# Substitutions in an antibody against trigger factor

The target is the FKBP-type prolyl isomerase domain of *Clostridium botulinum* trigger factor, a chaperone that helps new proteins fold.

Target sequence: GNIAIIDFKGFVDGEAFEGGEGTDYPLEIGSGTFIDNFEEQLVGLAIGDKKEVNVTFPENYGKEELNAKPAMFEVTVKGIKVKELP

Starting antibody Fv: VH: EVQLVESGGGLVQPGGSLRLSCAASGFTFSLFYMNWVRQAPGKGLEWVGEIKLDVYDYTTHYAESVKGRFTISRDDSKNSLYLQMNSLKTEDTAVYYCARIPKNHILQRDMPEGYDPWGQGTTVTVSS VL: DIVMTQTPLSLSVTPGQPASISCKSSQSLLYSSSLNLLNWVLQKPGQSPQRLIYEAKDRDSGVPDRFSGSGSGTDFTLKISRVEAEDVGVYYCMQDLELLTFGQGTKLEIK

The site is an aromatic pocket formed by Phe8, Tyr25, Phe34, Phe38, Tyr61 and their neighbors, with Glu18, Lys63 and Lys81 offering charges outside it. Target residues have no prefix, while H: and L: mark the antibody's heavy and light chains, each numbered sequentially. Every structure and binding effect described here is computed, not measured.

The starting design serves as the current lead until a variant outranks it.

## H:Tyr56 to Arg, H:Asn104 to Gly, H:Leu107 to Ile

Introduced together, these substitutions are predicted to impair binding. In the current lead, H:Tyr56 touches Ile5, H:Asn104 hydrogen-bonds to the Gly19 and Glu21 backbone, and H:Leu107 sits in the pocket. The variant has no reliable pose, but glycine cannot make side-chain hydrogen bonds and may loosen CDR-H3.

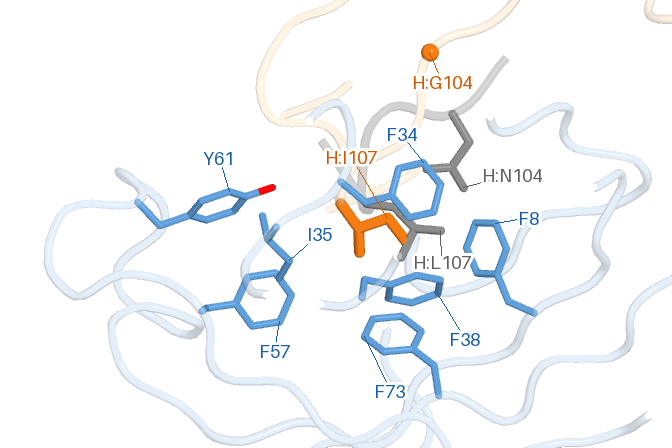
H:Leu107 to Ile and H:Asn104 to Gly near Phe8, Phe34 and Tyr61, with old side chains gray, new ones orange and target residues blue. Each close-up shows one of several predicted models, with close polar atoms joined by dashes; the text counts only contacts that most of the models share.

## H:Leu31 to Met, H:Leu107 to Val

This form is expected to grip the target less tightly. H:Leu31 lies against Ile3 and Glu28, while H:Leu107 reaches Phe8, Tyr25, Phe34, Phe38 and Phe73. The new contacts are uncertain, though the shorter valine may underfill the pocket.

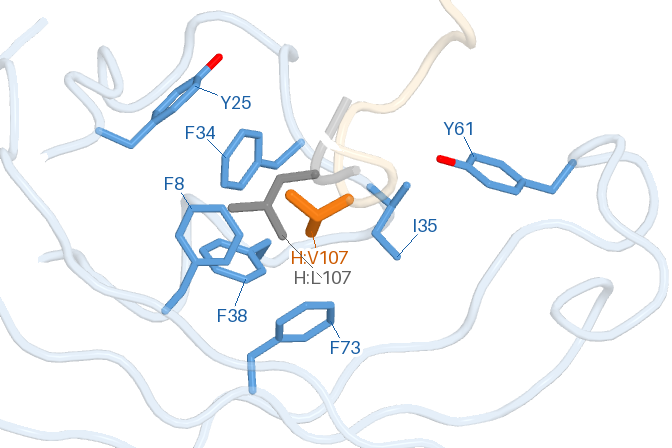
H:Leu107 to Val among Phe8, Tyr25, Phe38 and Phe73.

## L:Tyr31 to Phe, L:Ser33 to Asp, L:Lys57 to Asp

This variant's predicted affinity is lower than the current lead's. L:Tyr31 hydrogen-bonds to Thr23, the L:Ser33 backbone bonds to Glu21, and L:Lys57 pairs with Glu18. Without a dependable pose, we can only infer a cost from losing the hydroxyl or placing acids near glutamates.

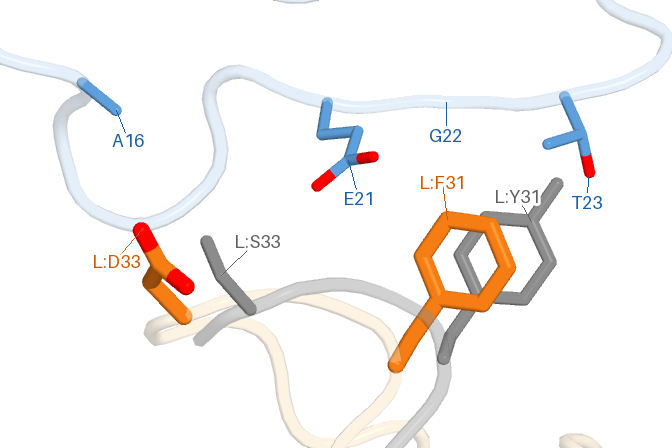
L:Tyr31 to Phe and L:Ser33 to Asp beside Glu21, Gly22 and Thr23.

## H:Val55 to Asp, L:Ser33 to Glu

In this binder, the pair weakens computed binding. H:Val55 rests on Ile5 and Lys81. Although the variant's placement is unclear, aspartate may suit the nonpolar Ile5 poorly, and the new glutamate may repel Glu21.

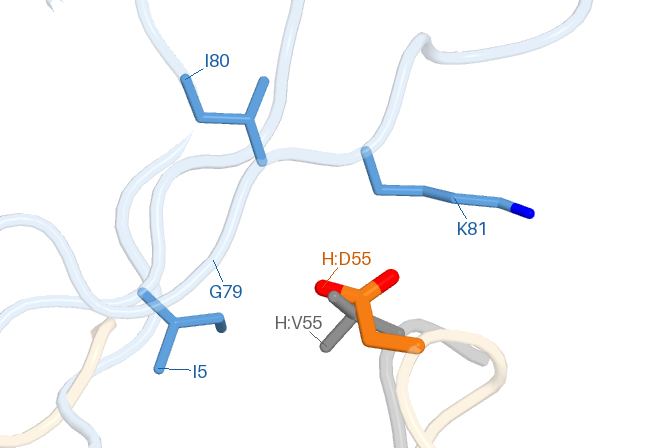
H:Val55 to Asp near Ile5 and Lys81, overlaid on the current lead's pose.

## H:Leu53 to Trp, H:Leu107 to Met

The modelled grip of this form is looser. H:Leu53 contacts Pro26, where tryptophan may be too bulky, and flexible methionine may fit the pocket less snugly than leucine. No trustworthy structure settles either idea.

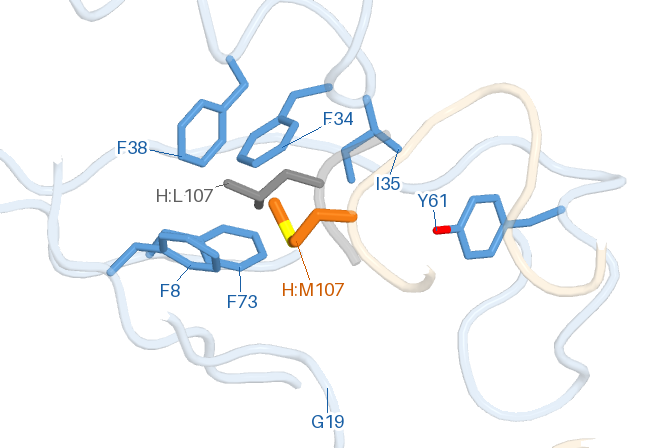
H:Leu107 to Met among Phe8, Phe34, Phe38 and Phe73.

## H:Leu53 to Arg, H:Asp54 to Glu

Predicted affinity falls far below that of the current lead. The new geometry is unresolved, but arginine brings charge to the nonpolar Pro26 contact. Glutamate keeps the charge of H:Asp54, yet its extra length could disturb the salt bridge to Lys81.

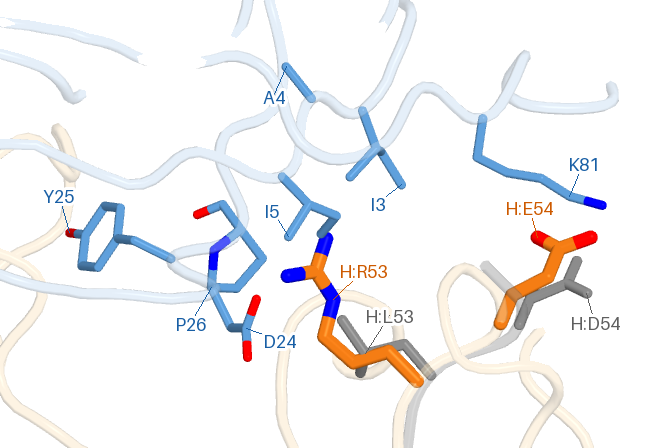
H:Leu53 to Arg and H:Asp54 to Glu near Pro26 and Lys81, overlaid on the current lead's pose.

## H:Leu53 to Val, H:Leu107 to Thr

These substitutions are predicted to impair binding severely. Both shorten a leucine, one facing Pro26 and one in the pocket. No clear pose emerges, but burying threonine's hydroxyl among phenylalanines would plausibly be costly.

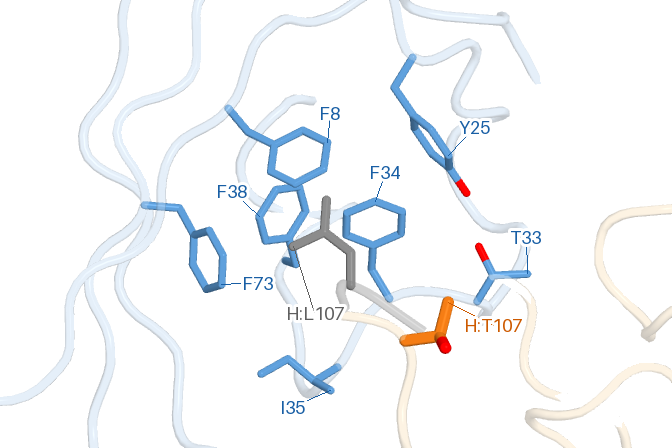
H:Leu107 to Thr among Phe8, Tyr25, Phe34 and Phe38.

## H:Leu107 to Phe, L:Lys57 to Tyr, L:Asp58 to Tyr

This form is expected to hold the target far less tightly. The tyrosines remove the charges that pair with Glu18 and Lys63, and phenylalanine may crowd the pocket. With the pose undetermined, their contributions cannot be separated.

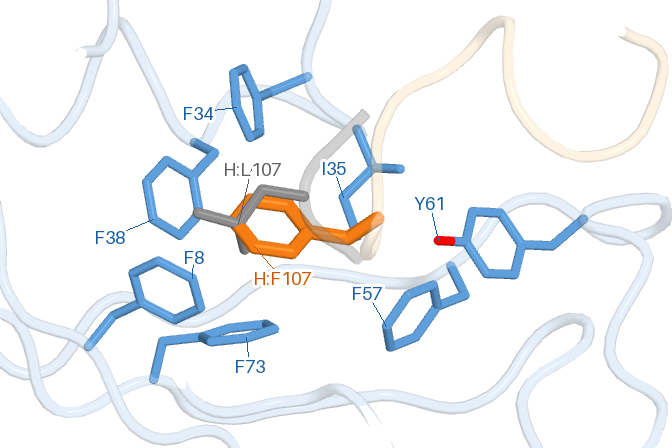
H:Leu107 to Phe near Phe8, Phe38, Phe57 and Phe73.

## H:Leu31 to Tyr, H:Leu53 to Val, H:Ile106 to Trp

The variant's computed affinity is much lower. H:Ile106 nestles among Phe8, Phe17, Phe57 and Tyr61, where tryptophan may not fit. The complex cannot be modelled with confidence, and altered packing at Ile3, Glu28 or Pro26 could also matter.

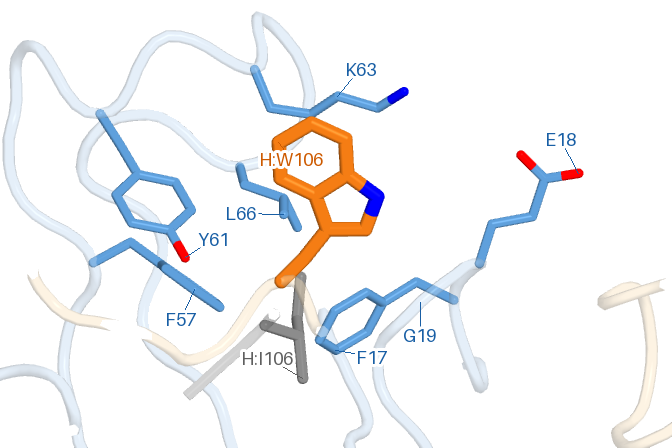
H:Ile106 to Trp near Phe17, Phe57 and Tyr61.

## H:Leu107 to Phe, H:Met111 to Val

Together, these substitutions sharply weaken predicted binding. H:Met111 only grazes Tyr61, whereas H:Leu107 is surrounded by aromatic rings. Crowding by phenylalanine is therefore a reasonable guess, with no reliable pose to confirm it.

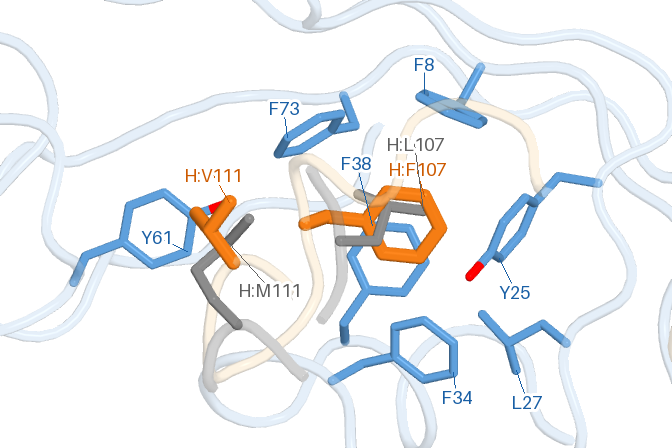
H:Leu107 to Phe and H:Met111 to Val with Phe8, Tyr25, Phe38 and Tyr61.

## H:His105 to Met, H:Gln108 to Phe

This form is predicted to grip the target more tightly, and it becomes the current lead. H:Gln108 hydrogen-bonds to Tyr25, while its replacement lies against Tyr25, Thr33 and Phe34. Aromatic packing may be worth more here than a hydrogen bond that water can also supply. H:Met105, like the histidine, makes only glancing contact.

Elsewhere, H:Leu31 gains Pro26 and Phe34, and the H:Asn104 backbone bonds to Tyr25, while H:Ile106 loses Phe57 and H:Leu107 loses Phe34. The gain belongs to the pair, since neither substitution is tested alone.

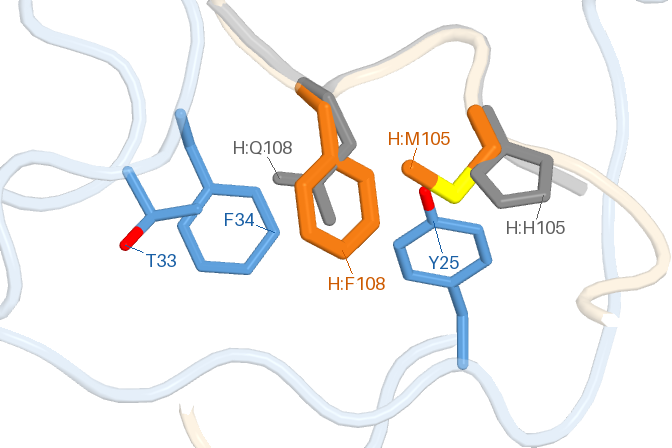
H:Gln108 to Phe and H:His105 to Met with Tyr25, Thr33 and Phe34.

## H:Tyr56 to Asn, H:Phe108 to Gln, H:Tyr115 to Leu

Compared with the current lead, this variant has lower predicted affinity. Glutamine recovers the Tyr25 hydrogen bond but gives up the ring's packing. H:Asn56 loses tyrosine's bond to the Asp24 backbone and scarcely reaches Ile5, while H:115 has no lasting contact either way. The result fits a useful role for H:Phe108, which is retained, without isolating it.

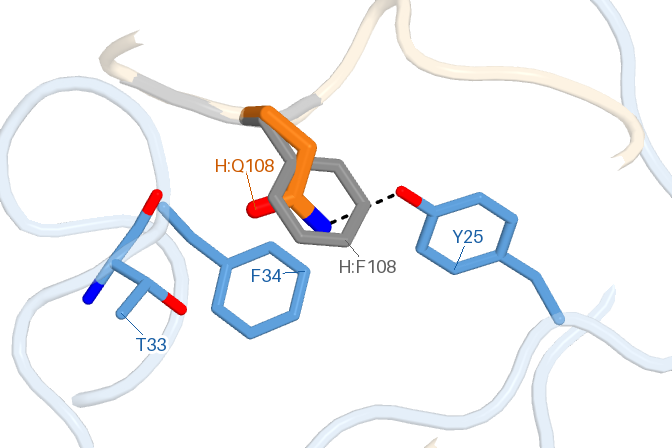
H:Phe108 to Gln beside Tyr25, Thr33 and Phe34.

## H:Val55 to Glu, H:Leu107 to Tyr, H:Arg109 to Met

When introduced, these substitutions greatly impair computed binding. H:Arg109 hydrogen-bonds to the backbone of Gly32, Phe34 and Asp36, a role methionine's side chain cannot fill. Tyrosine may overfill the pocket and glutamate may sit poorly on Ile5, though the variant's contacts remain unknown.

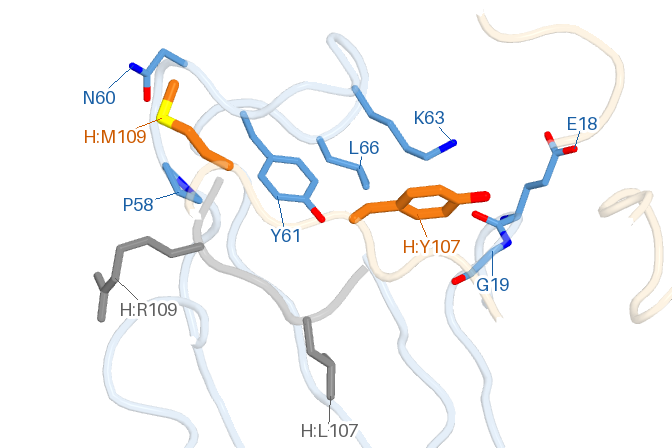
H:Leu107 to Tyr and H:Arg109 to Met with Pro58, Tyr61 and Lys63, overlaid on the current lead's pose.

## H:Thr28 to Pro, H:Met105 to Asp

This form has a weaker modelled grip. Proline settles against Thr33, which threonine only brushes, and H:Asp105 stays marginal to Tyr25 and Tyr61. These local contacts do not explain the decline, but H:Asn104 loses its packing and backbone bond to Tyr25, suggesting an indirect effect on the loop.

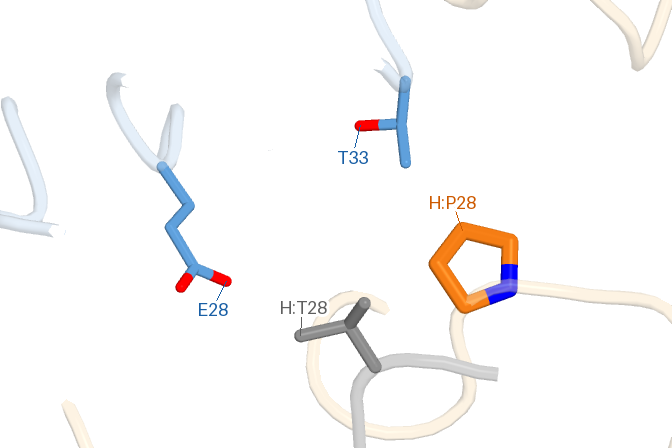
H:Thr28 to Pro beside Glu28 and Thr33.

## L:Tyr31 to His, L:Ser34 to Arg, L:Asp58 to Tyr

This variant's predicted affinity is higher, making it the current lead. L:Arg34 trades serine's contact with Glu18 for a hydrogen bond to the Ala16 backbone. L:Tyr58 gives up the Lys63 salt bridge, instead lying against that lysine and hydrogen-bonding to Glu18 and Glu65. L:Tyr31 is already marginal before the change, and histidine makes no steady contact.

Nearby, L:Ser33 gains a backbone bond with Gly19 and L:Leu35 meets Glu18, although some heavy-chain contacts lapse, including H:Tyr56 with Ile5. The longer side chains may engage this polar edge better, but all three substitutions share the credit.

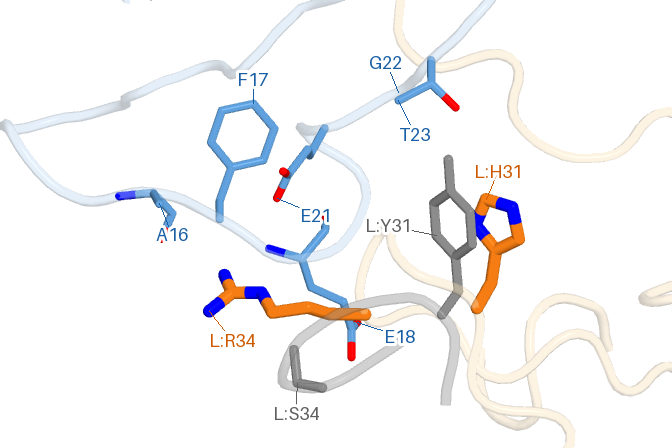
L:Ser34 to Arg and L:Tyr31 to His near Ala16, Glu18 and Glu21.

## H:Arg109 to Tyr, L:Ser32 to Gly

Added to the current lead, this pair is predicted to impair binding greatly. Tyrosine keeps the backbone bond with Thr33 and the Phe34 contact, and adds Pro58, but loses arginine's hydrogen bonds to the Gly32 and Phe34 backbone. Extra packing apparently does not replace them. L:Gly32, like serine, hardly touches Glu21, yet may contribute, since light-chain contacts with Glu18 and Gly19 are also lost.

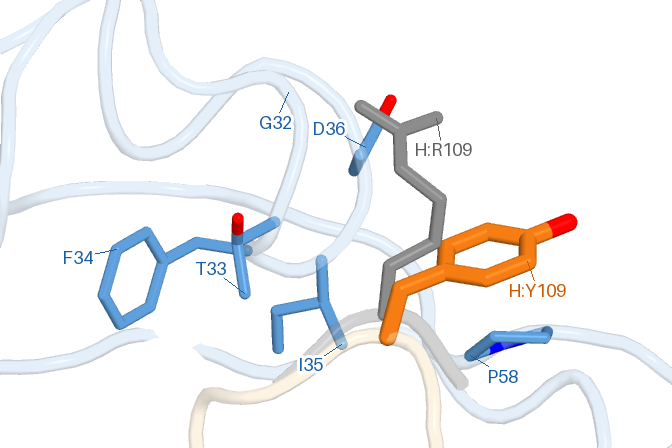
H:Arg109 to Tyr near Gly32, Thr33, Phe34 and Pro58.

## The resulting design

The best design carries H:His105 to Met, H:Gln108 to Phe, L:Tyr31 to His, L:Ser34 to Arg and L:Asp58 to Tyr. Its predicted binding is far better than the starting design's, and its modelled interface is moderately confident.

Final sequence: VH: EVQLVESGGGLVQPGGSLRLSCAASGFTFSLFYMNWVRQAPGKGLEWVGEIKLDVYDYTTHYAESVKGRFTISRDDSKNSLYLQMNSLKTEDTAVYYCARIPKNMILFRDMPEGYDPWGQGTTVTVSS VL: DIVMTQTPLSLSVTPGQPASISCKSSQSLLHSSRLNLLNWVLQKPGQSPQRLIYEAKYRDSGVPDRFSGSGSGTDFTLKISRVEAEDVGVYYCMQDLELLTFGQGTKLEIK

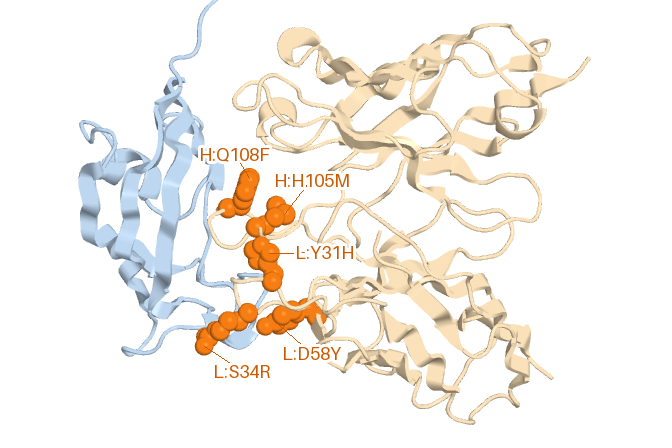
The final complex, with the target pale blue, the binder pale orange and the substituted side chains as orange spheres.

## What this target wants from a binder

The predictions favor a CDR-H3 that places medium-sized aliphatic side chains, H:Ile106 and H:Leu107, in the aromatic pocket. Beside them they favor a ring at H:108 against Tyr25, Thr33 and Phe34, and arginine at H:109 to hydrogen-bond to the target's backbone. Methionine at H:105 accompanies the ring, though its own role is unclear.

Around that core, they favor nonpolar H:Leu53 and H:Val55 against Pro26 and Ile5, and complementary charges pairing H:Asp54 with Lys81 and L:Lys57 with Glu18. Long hydrogen-bonding side chains, L:Arg34 and L:Tyr58, appear to suit the polar edge.

They argue against replacing H:Leu107, since every variant that does so fares worse, whether the replacement is smaller, larger or similar in size. Extra bulk at H:106, loss of H:Arg109 and new acids near Glu18 or Glu21 also look unfavorable. Because every variant combines substitutions, these preferences for individual positions remain inferences.